How an antibody Fv meets a haloarchaeal thioredoxin domain, design by design

How does the starting design sit on its target? The target is a thioredoxin domain protein from Halobacteriales, and the binder is an antibody Fv with a heavy chain (H:) and a light chain (L:). Everything below, structures and outcomes alike, is computed: none of these binders has been made or tested. Residues are numbered sequentially along each chain as shown, not by an antibody scheme.

Target sequence: MTVTLKDFYADWCGPCKTQDPILEELEADWGDVSFEKINVDEEQDVANEYQVRSLPTLIVENDDGIVERFVGVTQREDLEDALQQASA

Starting design: VH: QVQLQESGGGLVNLGGSMTLSCVASGFKEDIPHMSWVRQTPEKTLELVAAITSFFDGTYYPDTLKGRVTISRDNAKKTLYLQMSSLNFEDTALYYCARLDRRSIAFAYWGQGTTVTVSS VL: DIELTQSPPSLPVSLGDQVSISCRSSQSLLDDDGENYFHWYLQKPGQSPKLVIYKASNRFSGVPDRFSGSGSGTDFTLKISRVAAEDLGLYFCSQFWDMEATFGSGTKLEIK

Computed backbone of the complex, before any changes:
């Protein structure tokens, strides 16, 4: 079971900068999860595929599909719950 | 050579409405982050509206919400600013400005179009 | 709303002088990657603003090396080591932390 957290961001996005340290700490503790940063200005096709309309958008997914989508700055606890759910 | 050209300014009555336009040329095909920035007679620079790259998110200062609208037509490479309920504080030189992705700064500005609100 | 306090409002100079302009932000503009979302612009008489320094310390293309930017977080300084005639005009500090760009009140660099 492959678990991925996709972080959709842009360099002009202030709340994305607030989200970054939360994800860095989370990644340090969740070594089996793939953390992908997706700059929506560089990868518009991926952002369209996931229907991203606001930033930051965080998507937790596994081999079965999207487990959870978060819009806006999301705290570690909610992200960890989604990662545990995706790993099950 | 890259250029931004504003138009649509002029004299407008108190409480009136107007639309400004900004035509972009010489840029490669992309959908940039753009803004309207105005310069008051006191030379103060103020953000009026912004529109994001990609999904056209919009931002307006709280003092202008409800009476300004930013939009664009990507096929015409044209940015618009619609303003209503104009008051004397709206008298200014209005620039369109384009965000440079590398610097995250407004590296490209037009020449501006003047709006004068009179009674 | 991020406020920028720029000083001084006016700098009368002789050509060749070294000058400094200060700008203070009401909140930190430093991200966790060490980038400051802070910039300096010059508006020459009758012209639109032009980017001089981006991300606190980087000279924009075509800007002479007599311009230098320094500072981080909340306190920023622009230095011009040998003022030339083409450097005269109105300088603005600016921030772009989010879509809400704000600007300092300006510093007029002019001949004594």
């Amino acid at each position: 079971m492959t678990v991925t957290l996709k972080d959709f961001y842009a360099d002009w996005c202030g709340p994305c900068k607030t989200q970054d340290p939360i994800l860095e700490e989370l990644e340090a503790d969740w070594g089996d999860v793939s953390f992908e940063k997706i700059n929506v200005d560089e990868e518009q096709d991926v952002a369209n595929e996931y229907q991203v309309r606001s930033l930051p958008t965080l998507i937790v997914e596994n081999d079965d599909g999207i487990v959870e989508r978060f819009v806006g700055v999301t705290q570690r606890e909610d992200l960890e719950d989604a990662l545990q759910q995706a790993s099950a | 050579q890259v250029q931004l050209q504003e138009s649509g300014g002029g004299l407008v009555n108190l409480g009136g409405s107007m639309t400004l336009s900004c035509v972009a040329s010489g840029f490669k095909e992309d959908i940039p982050h753009m803004s309207w920035v105005r310069q008051t007679p006191e030379k103060t620079l103020e953000l009026v509206a912004a529109i994001t790259s990609f999904f056209d998110g919009t931002y307006y200062p709280d003092t202008l919400k409800g009476r300004v609208t930013i939009s664009r037509d990507n096929a015409k490479k044209t940015l618009y600013l619609q303003m209503s309920s104009l008051n004397f504080e709206d008298t200014a030189l209005y620039y369109c400005a384009r965000l440079d992705r590398r610097s995250i700064a407004f590296a490209y500005w037009g020449q501006g179009t003047t709006v004068t609100v009179s009674s | 709303d991020i406020e920028l306090t720029q000083s001084p409002p006016s700098l009368p100079v002789s050509l060749g002088d070294q000058v400094s302009i200060s700008c203070r932000s009401s909140q930190s503009l430093l991200d966790d990657d060490g980038e400051n979302y802070f910039h300096w612009y010059l508006q020459k008489p009758g012209q639109s603003p032009k980017l001089v320094i981006y991300k606190a310390s980087n000279r924009f293309s075509g800007v002479p090396d007599r311009f230098s930017g320094s500072g981080s977080g909340t306190d920023f300084t622009l230095k011009i080591s040998r003022v030339a005639a083409e450097d005269l005009g109105l300088y603005f500090c600016s921030q772009f932390w989010d879509m809400e760009a704000t600007f300092g009140s300006g510093t007029k660099l002019e001949i004594k």

The binder covers the target's W12-C13-G14-P15 stretch, part of the active-site motif typical of thioredoxins. Target W12 is the hub: H:H33, H:T52, H:F55, H:L99, L:F96 and L:M99 all lie against it. On one side, H:F54 rests on V40, Q44 and A47, H:S53 hydrogen-bonds to D41, and H:R101 hydrogen-bonds to the backbone of D41. H:I104 touches D11. On the other side, L:Y37 and L:W97 lie along K17, and the side chain of L:D98 hydrogen-bonds to the backbone of G14. L:D32 and L:D33 sit near target D20 and E24, which are also acidic. This is the first parent.

What happens if the parent takes H:T52→N, H:S53→P, L:D33→S and L:D98→H together? In CDR-H2, T52 touches W12 and S53 hydrogen-bonds to D41. In CDR-L1, D33 lies near the like-charged D20 and E24. In CDR-L3, D98 holds the backbone of G14.

Result: predicted binding is greatly reduced, and the parent stays. The model finds no dependable placement, so no new contacts can be read. One likely factor is that a proline side chain cannot replace the hydrogen bond S53 makes to D41, but the mutations are not separated.

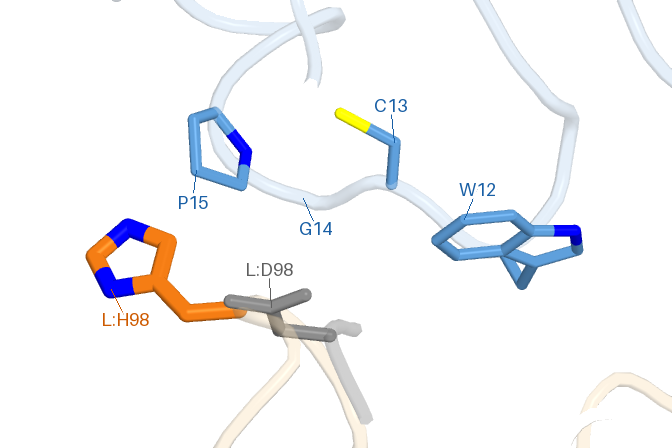
L:D98→H beside target W12, C13, G14 and P15, with the old side chain gray, the new one orange and the target's residues blue. Dashes in these pictures mark polar contacts in a single prediction; some don't hold up in repeat predictions, and the text doesn't count them.

Can the same parent accept H:F54→R, H:L99→R, L:Y37→F and L:F96→E? F54 covers V40, Q44 and A47; L99 in CDR-H3 and F96 in CDR-L3 both touch W12; Y37 in CDR-L1 lies on K17.

Result: this design ranks far worse, again without a trustworthy pose. The parent is kept. Three of the mutations put a charge where a greasy side chain had met the target, which probably costs more than it returns. Y37→F is much milder, and its share is unknown.

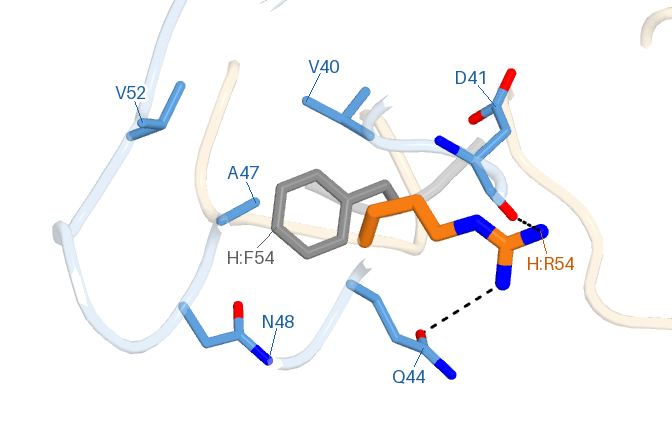
H:F54→R beside target V40, D41, Q44, A47, N48 and V52.

Do smaller chemical steps fare differently, with H:S53→N, L:D31→N, L:D33→N and L:F96→I? S53 hydrogen-bonds to D41, D31 only grazes K17, D33 sits near D20 and E24, and F96 lies on W12.

Result: predicted affinity is much lower, and the parent does not change. Swapping two acids for amides removes charge while nearly keeping size, yet the combination is not rescued by easing the crowding of acids near D20 and E24. With no reliable pose, the contacts do not explain why.

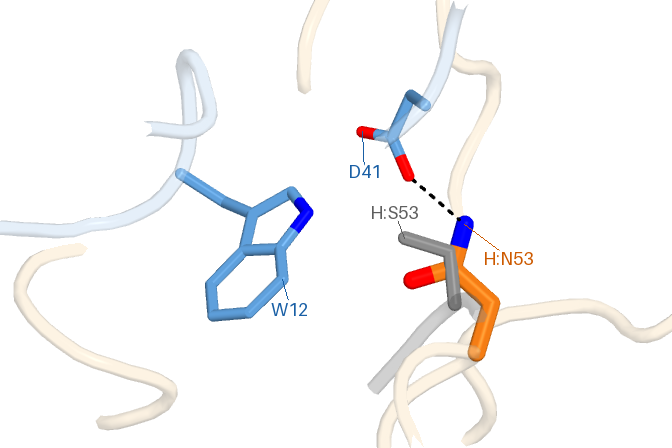
H:S53→N beside target W12 and D41.

What follows from H:H33→L, H:D56→V, L:D32→S and L:M99→I? H33 in CDR-H1 and M99 in CDR-L3 touch W12. D56 in CDR-H2 has no steady contact with the target. D32 in CDR-L1 is an acid close to the acids D20 and E24.

Result: predicted binding is improved, and this design becomes the parent. L33 still lies on W12, S32 now hydrogen-bonds to E24, and the backbone of I99 hydrogen-bonds with that of W12. In exchange, H:F55 leaves W12 and L55, H:L99 leaves W12, and L:D31 comes near D20. Replacing an acid that faced other acids with a small polar residue is a plausible source of the gain, though all four mutations share the credit.

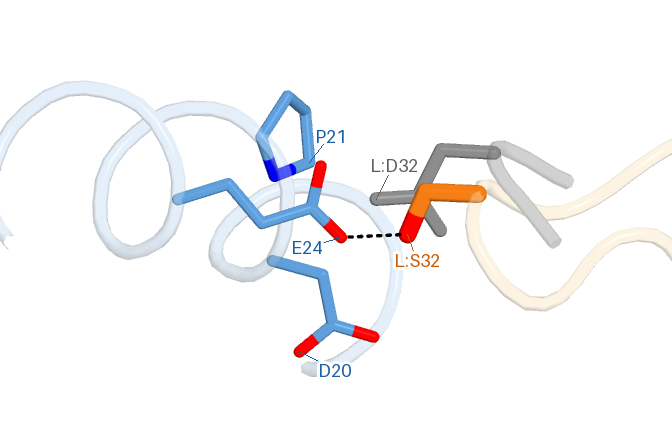
L:D32→S beside target D20, P21 and E24.

Starting from this new parent, how do L:D31→E, L:Y37→M, L:F96→S and L:D98→I behave? D31 touches K17 but also sits near the like-charged D20. Y37 lies on K17, F96 on W12, and D98 hydrogen-bonds to the backbone of G14.

Result: the design is predicted to bind far worse, with no settled pose, and is dropped. An isoleucine side chain cannot form the hydrogen bond that D98 makes to G14, which may be part of the loss. The other mutations cannot be judged separately.

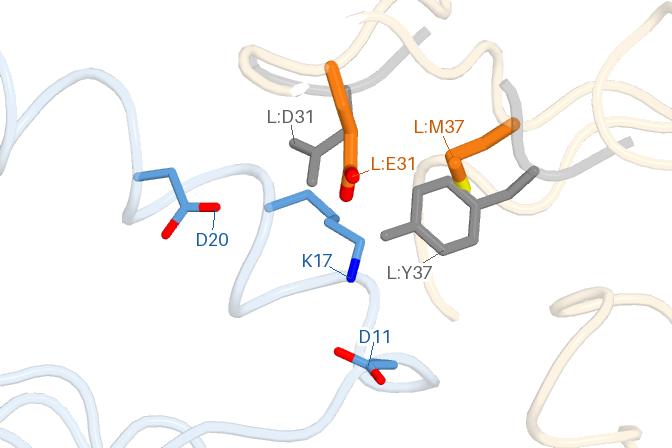
L:D31→E and L:Y37→M beside target D11, K17 and D20.

Is there anything to be had from two quiet, greasy swaps, H:I31→L and L:F96→L? I31 in CDR-H1 has no steady contact with the target, while F96 lies on W12.

Result: this design ranks better and becomes the parent. L31 still makes no steady contact, and L96 touches D11, W12 and K17 only lightly. L:Y37 now reaches D11 as well as K17. That added contact may help, but the list of contacts does not fully explain the gain, and the two mutations are not separated.

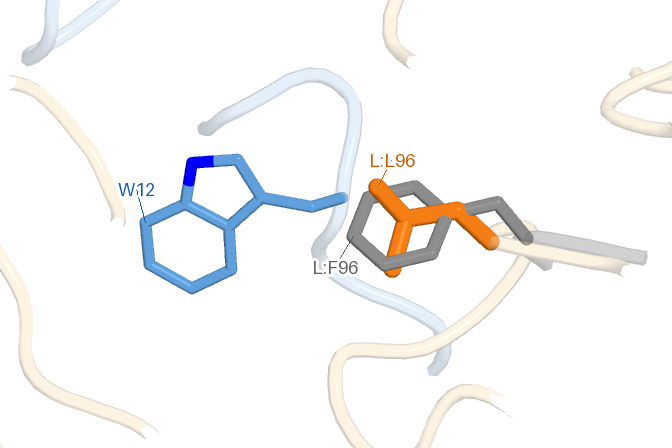
L:F96→L beside target W12.

Would aromatic rings serve at two central positions, through H:L33→F and L:D98→Y? L33 lies on W12, and D98 both touches G14 and hydrogen-bonds to its backbone.

Result: predicted affinity is much lower, so the parent holds. No pose can be relied on. Both new side chains are considerably bulkier than the old ones, and Y98 also lacks the acid's charge; poor fit is a reasonable guess, but which mutation does more harm is unclear.

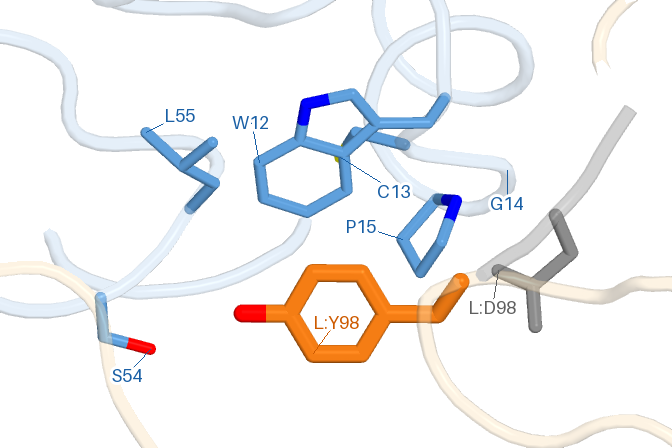
L:D98→Y beside target W12, C13, G14, P15, S54 and L55.

How does the heavy chain take H:D30→H, H:L33→R, H:F54→L and H:F55→I? D30 comes only lightly near Q44, L33 lies on W12, F54 covers V40, Q44 and A47, and F55 now rests on R53.

Result: the set is predicted to be very harmful, and the parent remains. The pose is too uncertain to give new contacts. R33 brings a charge to the greasy contact with W12, and the two phenylalanines lose their rings; either change could weaken the grip.

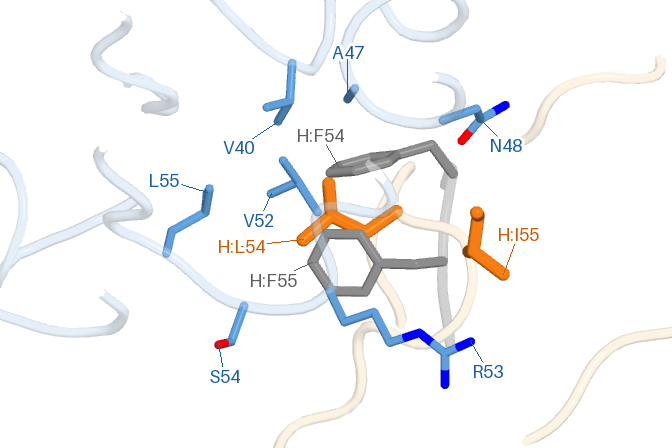
H:F54→L and H:F55→I beside target V40, A47, N48, V52, R53, S54 and L55.

What if only two CDR-3 positions change, H:L99→P and L:I99→R? H:L99 makes light contact with W12 and D41. L:I99 lies on W12, where its backbone also hydrogen-bonds with the target's.

Result: predicted binding drops sharply, and the parent is unchanged. The model offers no confident arrangement. A long, charged arginine is an unlikely match for the greasy contact I99 makes with W12, though the proline may contribute too.

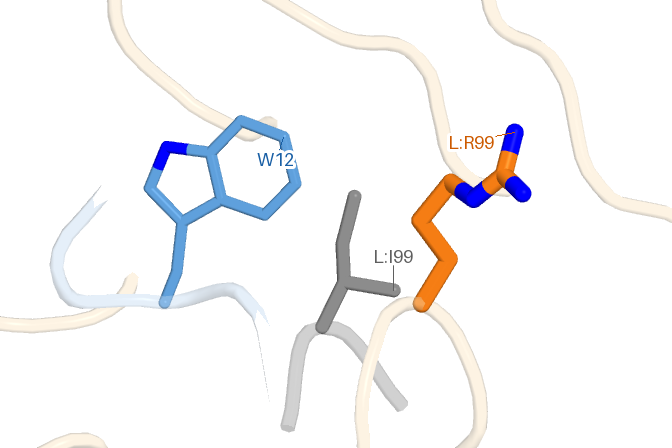
L:I99→R beside target W12.

Can polar and charged side chains take over through H:F55→Q, H:I104→Q, L:Y37→K and L:L96→D? F55 rests on R53, I104 in CDR-H3 on D11, and Y37 on D11 and K17. L96 lightly touches D11, W12 and K17.

Result: the design ranks far worse and is set aside, its pose unresolved. K37 would place a positive charge near the positive K17, a likely penalty, but three other contacts change at the same time.

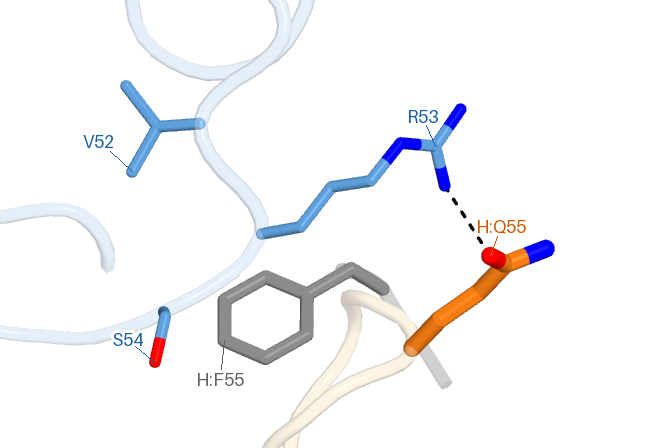
H:F55→Q beside target V52, R53 and S54.

Do close relatives work in the light chain, with L:Y37→F, L:L96→I, L:D98→Q and L:I99→L? Y37 touches D11 and K17, and L96 makes light contacts around W12. D98 holds the backbone of G14, and I99 is engaged with W12 through both side chain and backbone.

Result: predicted binding is greatly reduced, and the parent is retained. Here a pose is visible, but it has shifted. F37 touches W12, G14 and K17; I96 only brushes W12; L99 still lies on W12. Q98 touches P15, its side chain hydrogen-bonds to the backbone of L55, and its backbone pairs with that of W12. H:F54 moves onto W12 and R53, and H:V56 meets R53. The hydrogen bonds from H:R101 to D41 and from L:S32 to E24 disappear, as does the closeness of L:D31 to D20. Q98 lacks the charge of D98 and no longer holds G14, which may help unseat the binder.

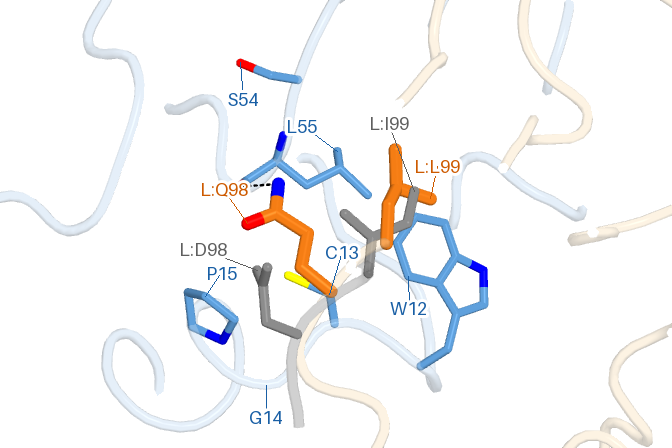
L:D98→Q and L:I99→L beside target W12, C13, G14, P15, S54 and L55, with the old binder laid onto the new pose.

How much can be trimmed away by H:F55→G, H:I104→L, L:S32→G and L:A56→G? F55 rests on R53, I104 on D11, and S32 hydrogen-bonds to E24. A56 in CDR-L2 has no steady contact.

Result: this design is predicted to bind far worse, so the parent stands. The pose shifts again. G55, G32 and G56 have no steady contact with the target, while L104 reaches both D11 and W12. H:L99 returns to W12, and L:Y37 trades D11 and K17 for W12 and G14. L:D31 is no longer close to D20. Glycine has no side chain to replace what F55 and S32 did, a likely part of the loss.

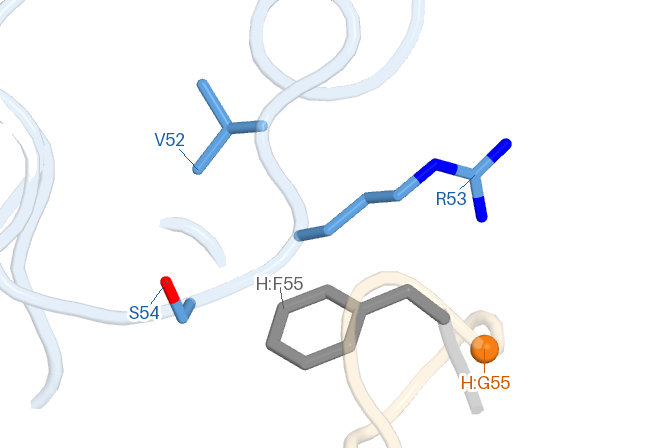
H:F55→G beside target V52, R53 and S54.

Does a gentler set, H:T52→S, H:F55→A, L:E35→D and L:F60→Y, keep the interface intact? T52 touches W12 and F55 rests on R53. E35 in CDR-L1 and F60 in CDR-L2 have no steady contact.

Result: predicted affinity is lower, though not drastically, and the parent is kept. S52 still lies on W12, but A55 no longer reaches R53; D35 and Y60 stay clear of the target. H:R101 gains a salt bridge with E42, and L:S32 touches P21. L:Y37 loses D11, and L:D31 moves away from D20. Alanine's small size probably accounts for the missing contact at R53, and the new salt bridge does not make up the difference.

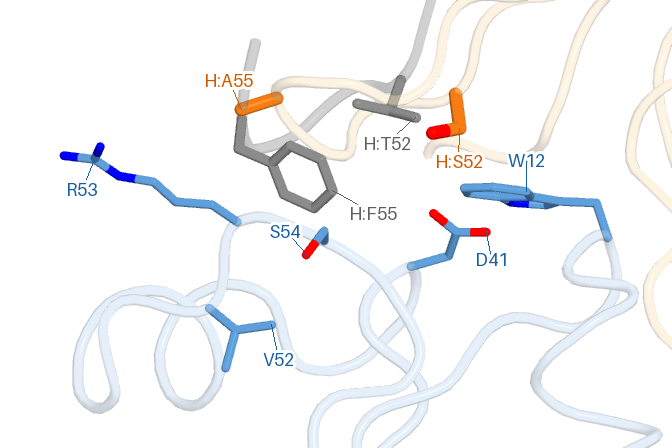
H:F55→A and H:T52→S beside target W12, D41, V52, R53 and S54.

Could bigger greasy groups reach further, using H:F54→W, H:F55→L, H:I104→M and L:D31→F? F54 covers V40, Q44 and A47, F55 rests on R53, and I104 touches D11. D31 touches K17 while lying near D20.

Result: the combination ranks far worse, leaving the parent in place. W54 reaches W12, V40, V52, R53 and L55 and hydrogen-bonds to the backbone of V52, but leaves Q44 and A47. M104 touches D11 and W12, while L55 and F31 find nothing steady. H:R101 exchanges its bond to the D41 backbone for a salt bridge with E42. L:S32 leaves E24 for the backbone of K17 and also touches P21; L:Y37 loses D11. Tryptophan's larger size may force a rearrangement, so more contact at one position does not mean better predicted binding overall.

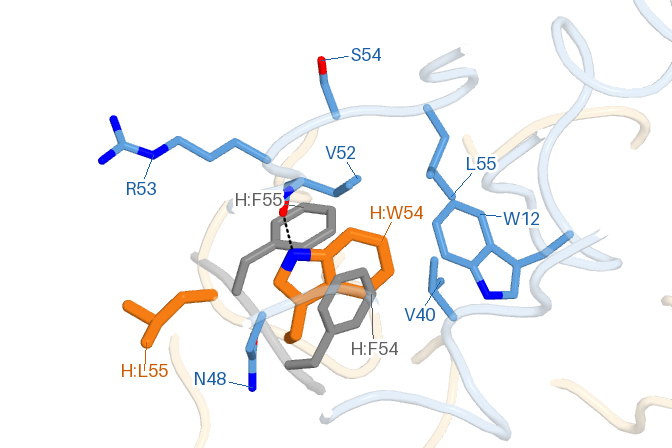
H:F54→W and H:F55→L beside target W12, V40, N48, V52, R53, S54 and L55.

What do H:L33→D, H:S53→Y, H:I104→T and L:I99→W do to the center of the interface? L33 and I99 both lie on W12, I104 touches D11, and S53 now makes only light contact with D41 and Q44.

Result: predicted binding is greatly reduced, the pose is not trustworthy, and the parent carries on. D33 swaps a greasy side chain for a charged one against W12, a probable cost. The much larger Y53 and W99 may add strain, but nothing here isolates them.

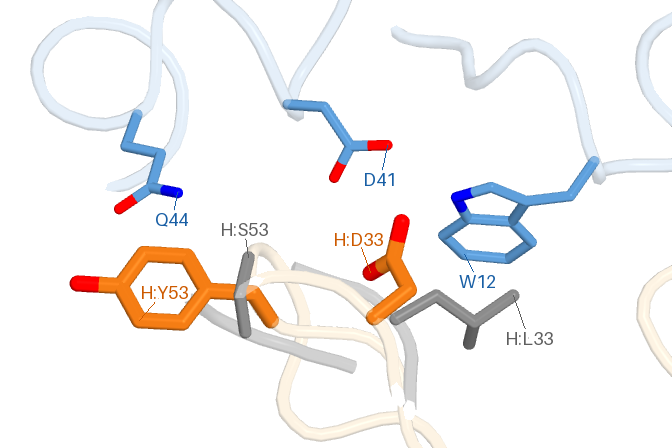
H:S53→Y and H:L33→D beside target W12, D41 and Q44, with the variant laid onto the earlier design's pose.

Is a hydroxyl on the ring tolerated when H:F54→Y comes with H:P32→Q, H:T52→S and H:F55→G? F54 covers V40, Q44 and A47, T52 touches W12, and F55 rests on R53. P32 in CDR-H1 has no steady contact.

Result: the design is predicted to bind worse, and the parent is not replaced. Y54 hydrogen-bonds to Q44 and still touches it, but gives up V40 and A47. Q32 comes lightly near D41, S52 keeps W12, G55 loses R53, and H:V56 picks up S54. A polar hydroxyl suits Q44 better than it suits V40 and A47, which may explain the trade; the loss of F55's side chain could matter as much.

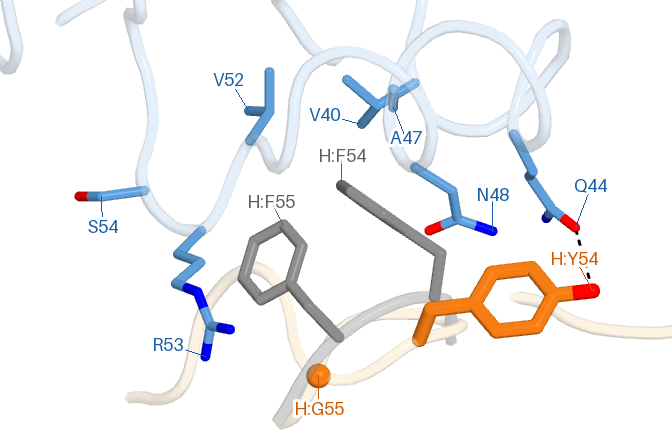
H:F54→Y and H:F55→G beside target V40, Q44, A47, N48, V52, R53 and S54.

How does H:F54→Y fare alongside H:R101→E, L:Y37→F and L:D98→P? F54 covers V40, Q44 and A47, and R101 in CDR-H3 hydrogen-bonds to the backbone of D41. Y37 touches D11 and K17, and D98 holds the backbone of G14.

Result: predicted affinity is far lower, with no clear pose, and the parent stays. E101 puts a negative charge near the acidic D41, a likely source of repulsion. Losing the D98 side chain may also hurt, and the set does not tell the two apart.

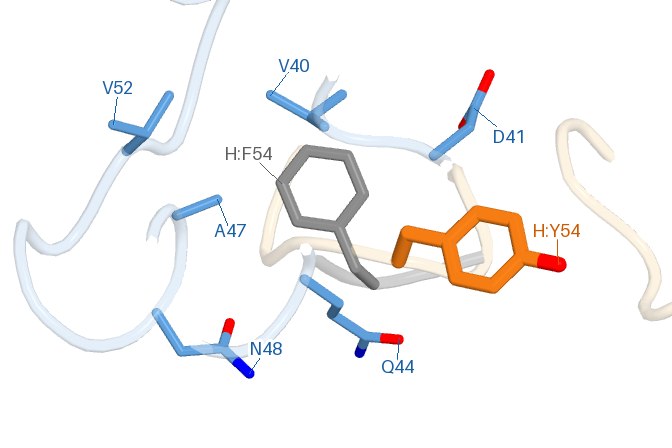
H:F54→Y beside target V40, D41, Q44, A47, N48 and V52.

Are there interchangeable choices in the heavy chain, as H:L33→M and H:R101→I would test? L33 lies on W12, and R101 hydrogen-bonds to the backbone of D41.

Result: predicted binding is unchanged, so the parent is kept. M33 still lies on W12, and I101 touches D41 without the hydrogen bond. Methionine and leucine are both greasy and similar in size, which fits the even outcome at H:33. At H:101, direct contact may stand in for the hydrogen bond, although small opposing effects could also cancel.

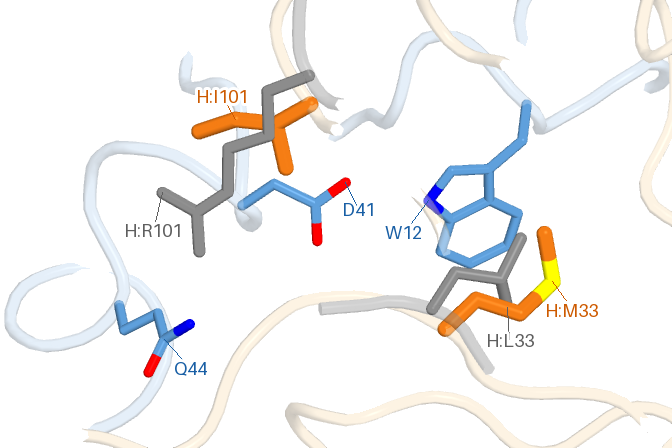
H:R101→I and H:L33→M beside target W12, D41 and Q44.

Which design comes out on top? It is the parent that still stands, carrying H:I31→L, H:H33→L, H:D56→V, L:D32→S, L:F96→L and L:M99→I. It is predicted to bind far better than the starting design, and the model is moderately confident in its interface.

Final design: VH: QVQLQESGGGLVNLGGSMTLSCVASGFKEDLPLMSWVRQTPEKTLELVAAITSFFVGTYYPDTLKGRVTISRDNAKKTLYLQMSSLNFEDTALYYCARLDRRSIAFAYWGQGTTVTVSS VL: DIELTQSPPSLPVSLGDQVSISCRSSQSLLDSDGENYFHWYLQKPGQSPKLVIYKASNRFSGVPDRFSGSGSGTDFTLKISRVAAEDLGLYFCSQLWDIEATFGSGTKLEIK

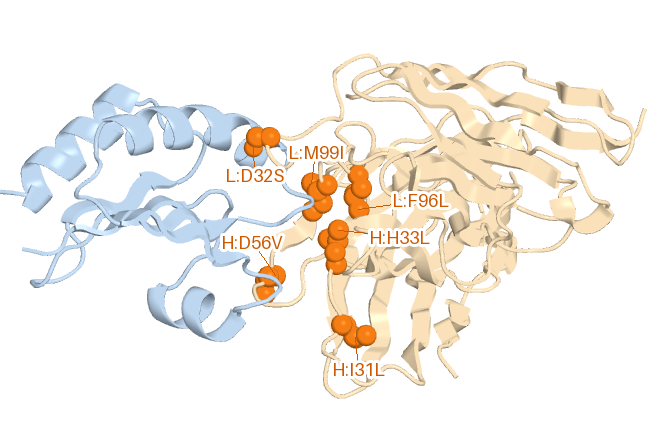
The whole final complex, with the target pale blue, the binder pale orange and the side chains that differ from the start shown as orange spheres.

What does this target want from a binder? The predictions favor a greasy center on W12. At H:33, leucine or methionine serves, while sets with phenylalanine, arginine or aspartate rank far worse. At L:99, isoleucine is favored; leucine, arginine and tryptophan appear only in losing sets. L:96 does best as leucine, in a set where phenylalanine was replaced, and no set with a polar, acidic or isoleucine side chain there succeeds.

Around that center, H:F54 suits V40, Q44 and A47, and H:F55 suits R53. Every replacement tried at either position belongs to a set that ranks worse, whether smaller, larger or more polar. H:I104 against D11 and L:Y37 against D11 and K17 follow the same pattern, with the same doubt, because other mutations always came along.

The polar positions are more particular. L:D98, whose side chain holds the G14 backbone, has no successful substitute among those tried. Near D20 and E24, serine at L:32 is part of an improved set, but removing the acids at L:31 or L:33 never accompanies a gain, so shedding negative charge there is not a general rule. H:101 accepts arginine or, it seems, isoleucine; glutamate beside D41 looks unwise.

What to avoid, then, is charge against W12, bulk at L:98, and trading the CDR-H2 phenylalanines for a new contact elsewhere. Because the mutations were made in groups, these remain predicted tendencies, and changing one position at a time would be the way to sharpen them.